Mutations in an antibody Fv designed against a Chryseobacterium oxidoreductase

The starting design was an antibody Fv that lay across the strands of a Chryseobacterium oxidoreductase, possibly a single domain of the enzyme. All structures and binding outcomes were computed predictions, not measurements.

Target: MNNFIVLSKDFAANESAVIDLKSWGFINPLGALTFQNKTGLSARFLWQRDIISGNREKTGYFKEVTNDLGIKVSHYEGFITITNGGGKQYLEGELKI

Starting design: VH: QVQLVQSGAEVKKPGSSVKVSCKASGGSFLGYAFSWVRQAPGQGLEYLGYITPVADNTNYNEKFKGRVTITADKSTSTAYMELSSLRSEDTAVYYCARHLVVYSPDYDNIDVWGQGTMVTVSS VL: DVVMTQSPLSLPVTLGQPASISCRSSQSLSYYSPDNYLNWFQQRPGQSPRRLIYKVSNRDSGVPDRFSGSGSGTDFTLKISRVEAEDVGVYYCMQTFEVQYTFGQGTKLEIK

Backbone model:
Amino acid sequence: MNNFIVLSKDFAANESAVIDLKSWGFINPLGALTFQNKTGLSARFLWQRDIISGNREKTGYFKEVTNDLGIKVSHYEGFITITNGGGKQYLEGELKI
Amino acid sequence: QVQLVQSGAEVKKPGSSVKVSCKASGGSFLGYAFSWVRQAPGQGLEYLGYITPVADNTNYNEKFKGRVTITADKSTSTAYMELSSLRSEDTAVYYCARHLVVYSPDYDNIDVWGQGTMVTVSS
Amino acid sequence: DVVMTQSPLSLPVTLGQPASISCRSSQSLSYYSPDNYLNWFQQRPGQSPRRLIYKVSNRDSGVPDRFSGSGSGTDFTLKISRVEAEDVGVYYCMQTFEVQYTFGQGTKLEIK
């Protein structure tokens, strides 16, 4: 299992950042996306494959498992968008595959 | 090379609307945000808002709330800004700009601006 | 909104002499990260703006090394070590720490 720090920055309220899955070597992803702030809160998302299509990078999504950070995660054609729905916070994102 | 090409100059009457286009070519569209900035004659730069096309996510300057709409068409790599209820003080050059929002080592942090679109509001 | 205040607003400079432009923000442009989200733009007469510097001190590609940026928190400075004729124009700071991006008023640099 390989872990990558894919995001590490201060987020304003309502700020978005984007991750291109291909930049991190995702060809056939199965994994988790986990976020932590500096106060010990976290969020965890699991990759879910689209049952209509076999292309995980383009047709799947990250299903929320826990979310104490108030963040939103969306997916479009291999791009993951993270939006801070919480207050101003530092976020570190880790991709486990 | 990435280029942003904006639509041509427009002359509008007060109370009408204008929609300015900004077509991106020569580079990625989906890893970037597109901002709109205006400059009245002899004045400084004023931010209007941005869109992140991949998520269709927008943020607007509160000064223009209810009058500005920013959209994107992913299929044509084109961003749009529409300003309604035009007034004479809306006379300005309107710029689009592309800036990086991808947190990834494969993307260049290159700032790109369109050529500007003059919008004149006169009666 | 984060207010960005530039000083001076007009800067006449003799060719070959240094120039310095101050930018102050109404709130800190950093939080837990050491990054400060403060950018500098140049607008030459009749042209679109172009970014010179991002995150305080990082020069964009093609920007001469006579341009340098410094500062943290709320106080930031753009320096030109030796002003050249092509440096004439208006210089803006801009914060991108909050999603409501804001510009300073601009500093007009002129050769006297």
């Amino acid at each position: 299992m390989n872990n990558f720090i894919v995001l590490s920055k201060d987020f304003a309220a309502n700020e978005s950042a984007v991750i291109d899955l291909k930049s991190w070597g995702f060809i056939n992803p199965l994994g988790a996306l986990t976020f932590q702030n500096k106060t010990g809160l976290s969020a965890r998302f699991l990759w879910q494959r689209d049952i209509i299509s076999g292309n995980r990078e383009k047709t799947g999504y990250f299903k929320e498992v826990t979310n104490d950070l108030g963040i939103k995660v969306s997916h479009y054609e291999g791009f993951i968008t993270i939006t801070n729905g919480g207050g101003k916070q530092y976020l570190e994102g880790e991709l486990k595959i | 090379q990435v280029q942003l090409v904006q639509s041509g100059a427009e002359v509008k009457k007060p109370g009408s609307s204008v929609k300015v286009s900004c077509k991106a070519s020569g580079g990625s569209f989906l890893g970037y945000a597109f901002s709109w900035v205006r400059q009245a004659p002899g004045q400084g730069l004023e931010y209007l808002g941005y869109i992140t096309p991949v998520a269709d996510n927008t943020n607007y300057n509160e000064k223009f709330k209810g009058r500005v709409t920013i959209t994107a068409d992913k299929s044509t790599s084109t961003a749009y800004m529409e300003l309604s209820s035009l007034r004479s003080e809306d006379t300005a050059v309107y710029y689009c700009a592309r800036h990086l929002v991808v947190y990834s080592p494969d993307y260049d942090n290159i700032d790109v601006w369109g050529q500007g679109t003059m919008v004149t509001v006169s009666s | 909104d984060v207010v960005m205040t530039q000083s001076p607003l007009s800067l006449p400079v003799t060719l070959g002499q240094p120039a310095s432009i101050s930018c102050r923000s109404s709130q800190s442009l950093s939080y837990y990260s050491p990054d400060n989200y403060l950018n500098w733009f140049q607008q030459r007469p009749g042209q679109s703006p172009r970014r010179l510097i991002y995150k305080v001190s990082n020069r964009d590609s093609g920007v001469p090394d006579r341009f340098s940026g410094s500062g943290s928190g709320t106080d930031f400075t753009l320096k030109i070590s030796r002003v050249e004729a092509e440096d004439v124009g208006v210089y803006y700071c801009m914060q991108t720490f909050e999603v409501q991006y804001t510009f300073g008023q601009g500093t007009k640099l002129e050769i006297k």

Residues are numbered sequentially along each chain. In CDR-H3, VH Val101 and Tyr103 paired their backbones with target Val18, VH Ser104 and Asp106 hydrogen-bonded to target Ser23, and VH Tyr107 to target Asp20. VH Leu30 and Val54 covered target Tyr76 and Phe79. The backbone of VL Tyr31 to Ser33 bonded to target Asp10, while CDR-L3 met target Glu15 and Lys88. Each new design was made from, and compared with, the best so far, called the parent.

The first design combined VH Asn59 to Gln, Tyr103 to His and Tyr107 to Asn, which would probably compromise binding severely. His103 kept the contacts with target Leu7 and Val18, and Gln59 gained a hydrogen bond to the backbone of target Asn14. Asn107, however, no longer held target Asp20, a plausible cause that was not isolated.

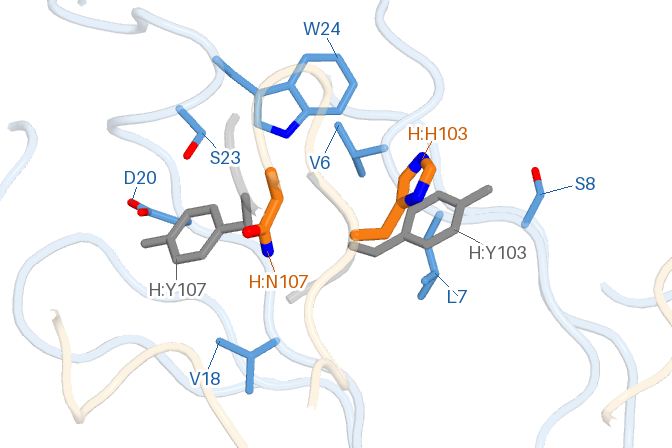
VH Tyr103 to His and Tyr107 to Asn, with old side chains gray, new ones orange and target residues, including Leu7, Val18 and Asp20, blue. Only one of the repeated predictions is pictured each time, with dashes for its possible hydrogen bonds; the text follows the consensus of the predictions, so the two can differ.

With VL Glu98 to Asp, predicted binding was about maintained, and the parent was kept. The shorter CDR-L3 side chain lost the salt bridge to target Lys88 and only grazed target Ala12, suggesting that the bridge itself was dispensable.

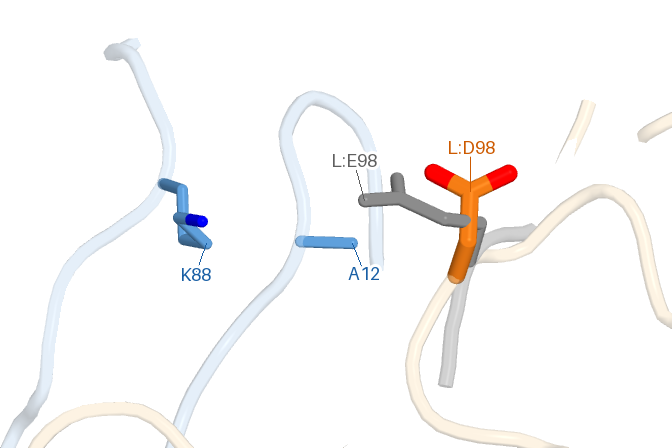
VL Glu98 to Asp beside target Ala12 and Lys88.

VH Leu30 to Ile, VH Ala55 to His and VL Tyr37 to Asn were together predicted to be unfavorable for binding. His55, in CDR-H2, gained hydrogen bonds to target Ser74, Thr81 and the Tyr76 backbone. However, Ile30 lost its packing against target Tyr76, and Asn37 lost a faint contact with target Lys9. The new bonds apparently did not repay those losses or the cost of burying a polar ring.

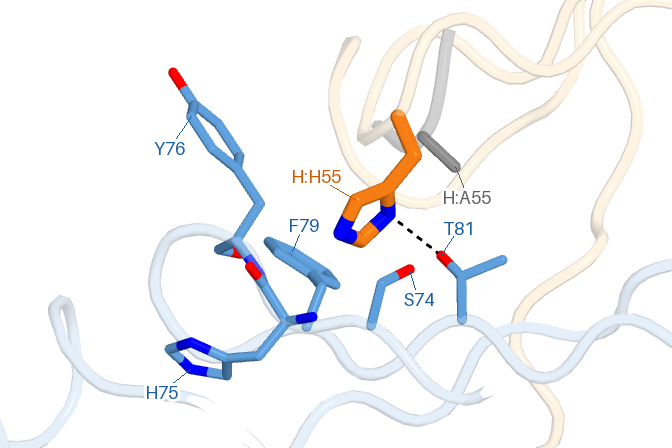
VH Ala55 to His among target Ser74, His75, Tyr76 and Thr81.

The VH Gly31 to Glu mutation sharply compromised predicted affinity. This CDR-H1 glycine had lain at the edge of target Phe79, and the variant could not be placed reliably on the target. There may have been little room for a side chain, or nearby target Asp20 may have repelled the acid.

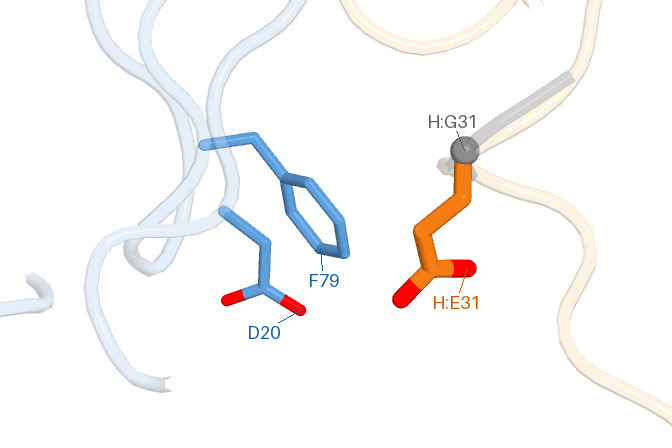
VH Gly31 to Glu, overlaid on the parent's pose, near target Asp20 and Phe79.

Relative to the parent, VL Glu98 to Met was predicted to strongly disfavor complex formation. Methionine removed the charge that had paired with target Lys88, and no dependable binding geometry emerged. Since Asp had been tolerated without the bridge, negative charge may have mattered more than direct pairing.

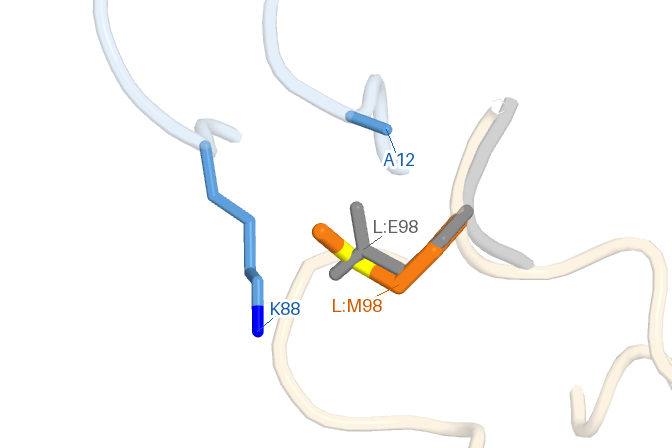
VL Glu98 to Met, overlaid on the parent's pose, near target Ala12 and Lys88.

Combining VH Val54 to Trp, VH Asp106 to His and VL Glu98 to Val was expected to compromise binding greatly. The complex was too uncertain to give new contacts. Tryptophan may have crowded target Val18, Tyr76 and Phe79, where valine had fitted, but losing the acid at VL 98 could have sufficed.

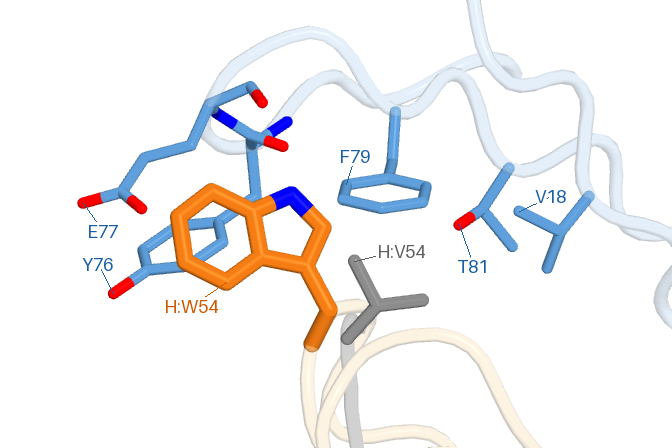
VH Val54 to Trp, overlaid on the parent's pose, among target Val18, Tyr76 and Phe79.

With VL Glu98 to Arg, predicted binding was greatly reduced, and the Fv had no clear placement. A positive side chain replaced the partner of target Lys88 and would be expected to repel it, consistent with a preference for an acid here.

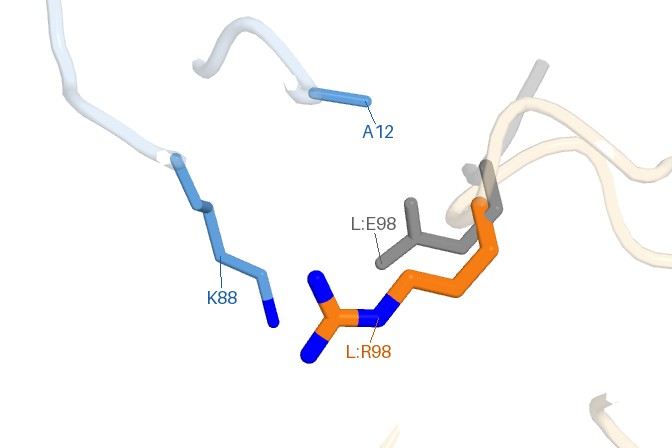
VL Glu98 to Arg, overlaid on the parent's pose, near target Ala12 and Lys88.

VH Ala55 to Leu, VL Ser33 to Pro and VL Val99 to Thr had a strongly unfavorable computed effect. The original residues had touched target Thr81, Asp10 and Glu15, respectively, but the new arrangement was unresolved. Proline lacks an amide hydrogen and restricts the backbone, so it may have disturbed the hold of CDR-L1 on Asp10. Crowding by leucine was also possible.

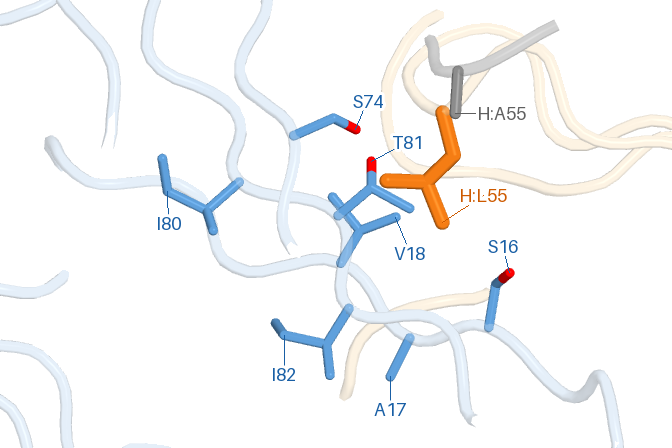
VH Ala55 to Leu, overlaid on the parent's pose, near target Val18, Ser74 and Thr81.

The mutations VH Asp106 to Ser, VL Ser33 to Asp and VL Val99 to Glu severely compromised predicted affinity. No trustworthy complex was obtained. The new VL acids occupied positions that had faced target Asp10 and Glu15, making charge repulsion a reasonable inference.

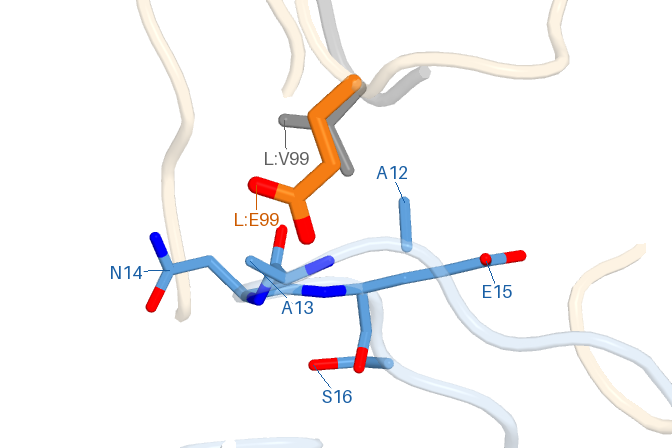
VL Val99 to Glu, overlaid on the parent's pose, beside target Asn14 and Glu15.

VH Asp106 to Leu seemed to leave modelled complex formation about unaffected, and was not carried forward. Leucine gave up the hydrogen bond to target Ser23 and only brushed that residue, so neither the bond nor the charge appeared essential.

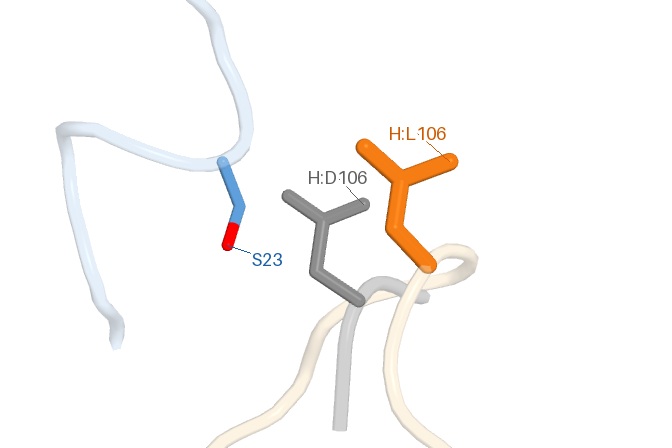
VH Asp106 to Leu beside target Ser23.

Changing VH Asn57 to Gln was expected to leave binding essentially untouched. The longer CDR-H2 amide kept the hydrogen bond to target Ser16 and added one to target Thr83. Such bonds replace bonds to water, which may explain the lack of gain. The parent was retained.

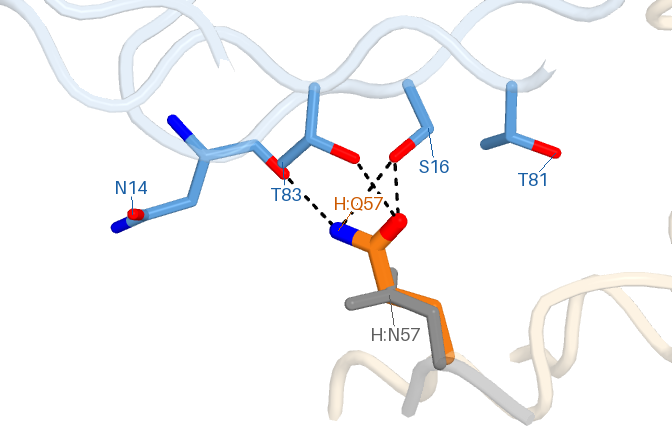
VH Asn57 to Gln near target Ser16 and Thr83.

With VH Asp106 to Ser and VL Tyr37 to Phe, predicted binding fell steeply, and the Fv's position became uncertain. Asp106 had bonded to target Ser23, while Tyr37 had only skimmed target Lys9. Because Leu had been tolerated at VH 106, the cause may have been the missing tyrosine hydroxyl or an effect peculiar to serine. The contacts did not settle this.

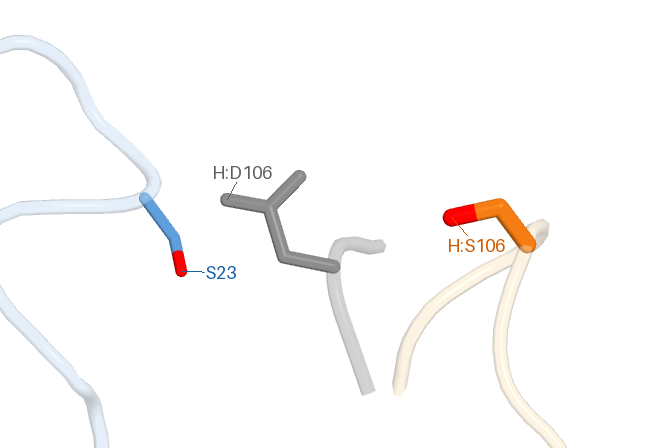
VH Asp106 to Ser, overlaid on the parent's pose, beside target Ser23.

VH Asp106 to His with VL Tyr31 to Asp was unfavorable for predicted binding. His106 stayed against target Ser23 and bonded to its backbone, and CDR-H2 gained contacts with target Asn14 and Ser16. Tyr31 had rested against target Asp10, Lys88 and Gln89, whereas Asp31 scarcely reached Lys88. Replacing that ring with an acid near Asp10 was the likelier cost.

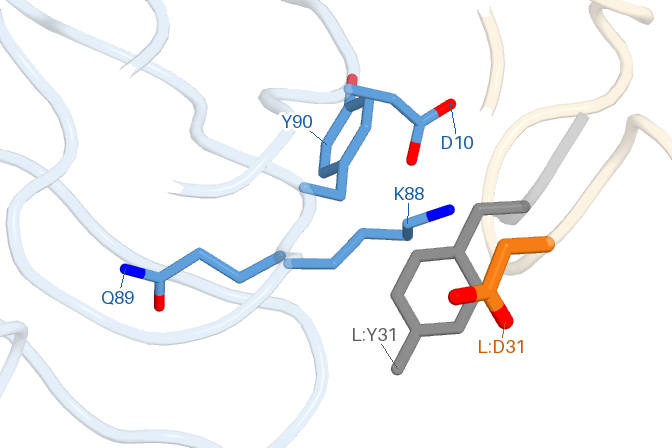
VL Tyr31 to Asp among target Asp10, Lys88 and Gln89.

The VH Asn57 to Ile mutation boosted predicted affinity, and this design became the parent. Isoleucine lost the hydrogen bond to target Ser16 and made only light contact with target Ser16, Thr81 and Thr83. These contacts did not readily explain the gain, although a nonpolar side chain may have been easier to shield from water than either Asn or Gln.

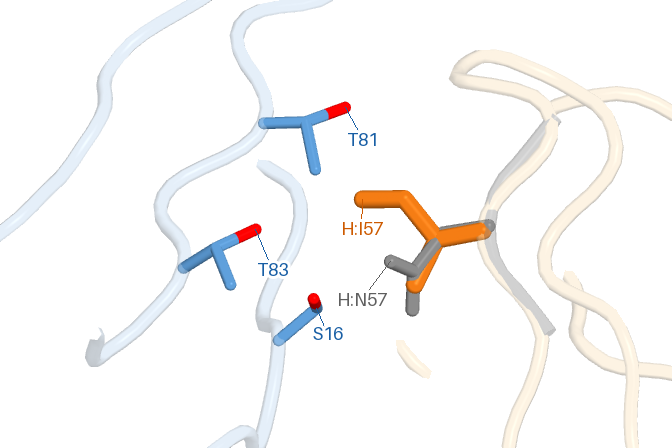
VH Asn57 to Ile near target Ser16, Thr81 and Thr83.

Relative to this parent, VH Ile110 to Leu with VL Thr96 to Asp was predicted to favor complex formation, and both were carried forward. Neither position, in CDR-H3 and CDR-L3 respectively, touched the target consistently before or after. Elsewhere, VL Tyr37 gained a hydrogen bond to target Asp10 as the VL Tyr31 backbone lost its own. The VL Phe97 backbone bonded to target Lys88, and VL Val99 settled against target Asn14. The benefit was presumably indirect, through loop positioning, and could not be assigned to either mutation.

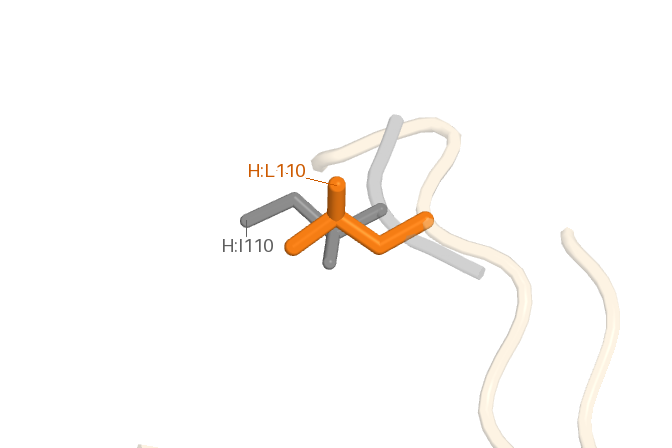
VH Ile110 to Leu, with no target residue close enough to be drawn.

Changing VH Thr52 to Trp was expected to compromise binding severely. The CDR-H2 threonine had hardly reached target Val18, whereas tryptophan lay across target Ser16, Ala17 and Val18. Despite some gains elsewhere, VH Val54 and Val101 lost their packing on Val18, and VL Tyr37 its bond to target Asp10. The large ring seemed to displace neighbors that already fitted.

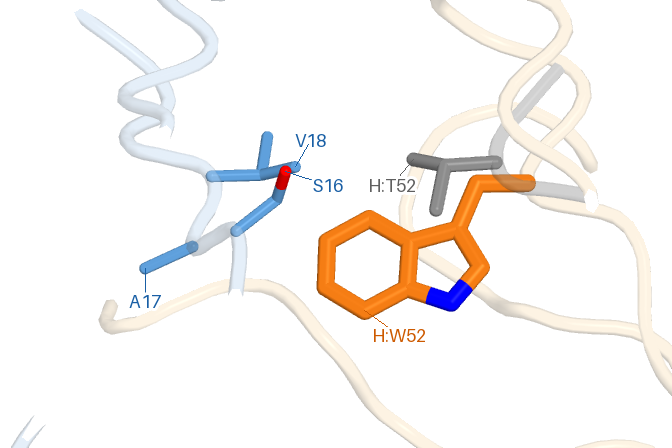
VH Thr52 to Trp beside target Ser16, Ala17 and Val18.

With VH Thr52 to Ile, Val102 to Thr and Tyr103 to Leu, predicted binding was enhanced, giving a new parent. Ile52 lightly touched target Ser16 and Val18, and Thr102 packed against Val18 as valine had. Leu103 kept the backbone pairing with Val18 and the packing on target Leu7 and Lys9, while exchanging contacts with target Val6 and Ser8 for Ala17. VH Leu30 moved off target Tyr76. Medium-sized branched side chains may have suited this strand surface, but no mutation was tested alone.

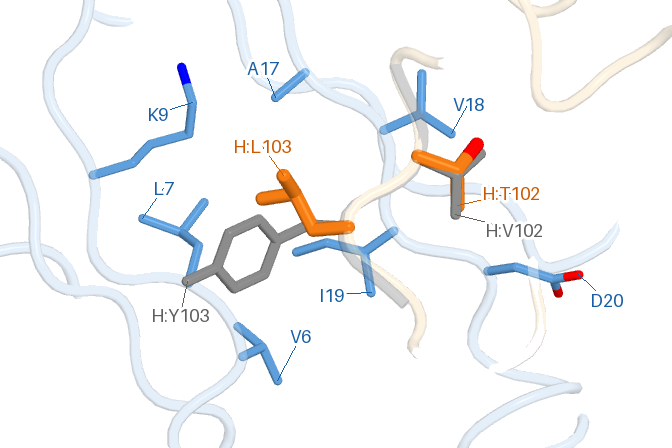
VH Tyr103 to Leu and Val102 to Thr near target Leu7, Lys9, Ala17 and Val18.

VH Tyr107 to Asn with VL Tyr31 to His was strongly unfavorable for predicted binding. Asn107 again let go of target Asp20. His31 still lay against target Asp10 and Lys88 but lost Gln89 and a bond to the Lys88 backbone. Packing on target Ser23 and Asn14 also diminished, and a regained salt bridge from VL Glu98 to Lys88 did not compensate. The loss of either tyrosine could have been responsible.

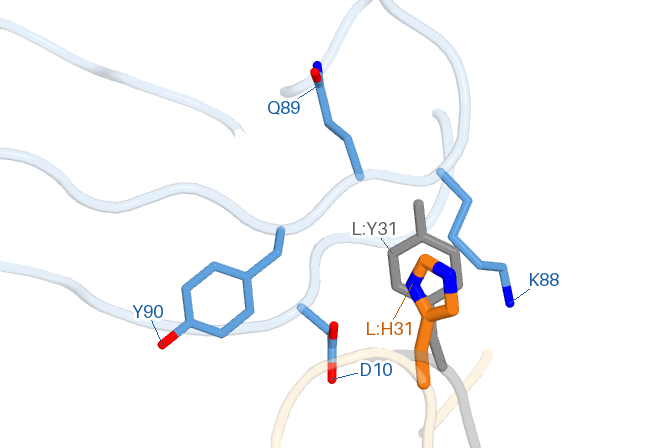
VL Tyr31 to His among target Asp10, Lys88 and Gln89.

The best design overall carried VH Thr52 to Ile, Asn57 to Ile, Val102 to Thr, Tyr103 to Leu and Ile110 to Leu, together with VL Thr96 to Asp. Its predicted binding was far better than that of the starting design, and its interface was modelled with confidence.

Final design: VH: QVQLVQSGAEVKKPGSSVKVSCKASGGSFLGYAFSWVRQAPGQGLEYLGYIIPVADITNYNEKFKGRVTITADKSTSTAYMELSSLRSEDTAVYYCARHLVTLSPDYDNLDVWGQGTMVTVSS VL: DVVMTQSPLSLPVTLGQPASISCRSSQSLSYYSPDNYLNWFQQRPGQSPRRLIYKVSNRDSGVPDRFSGSGSGTDFTLKISRVEAEDVGVYYCMQDFEVQYTFGQGTKLEIK

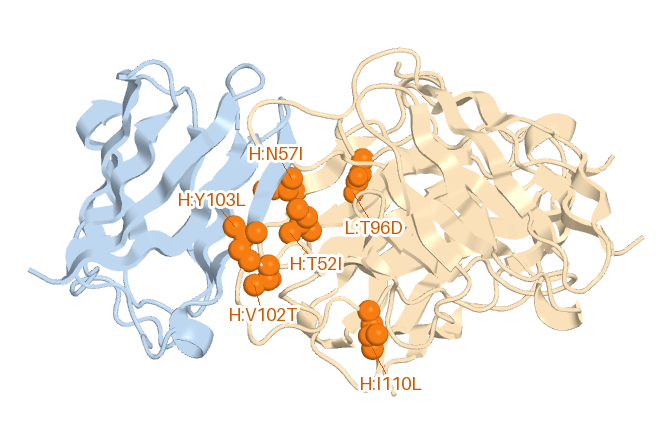
The final complex, with the target pale blue, the Fv pale orange and side chains that differ from the start as orange spheres.

The predictions favored a binder that paired the backbone of VH 101 and 103 with target Val18 and covered target Leu7, Val18, Tyr76 and Phe79 with moderately sized nonpolar side chains, such as VH Leu30, Val54 and Leu103. They favored Ile over an amide at VH 57, the only gain traced to a single mutation, and an acid at VL 98, even without a steady salt bridge. Evidence from combined mutations supported keeping VH Tyr107 on target Asp20, and VL Tyr31, Tyr37 and the CDR-L1 backbone around target Asp10. VH 106 accepted either Asp or Leu.

The predictions disfavored Trp at VH 52, Glu at VH 31, and Met or Arg at VL 98. Less certainly, they disfavored added bulk at VH 54 and 55, proline at VL 33, and new acids facing target Asp10 or Glu15. Preserving the existing fit along the target's strands appeared to matter more than adding hydrogen bonds or larger side chains.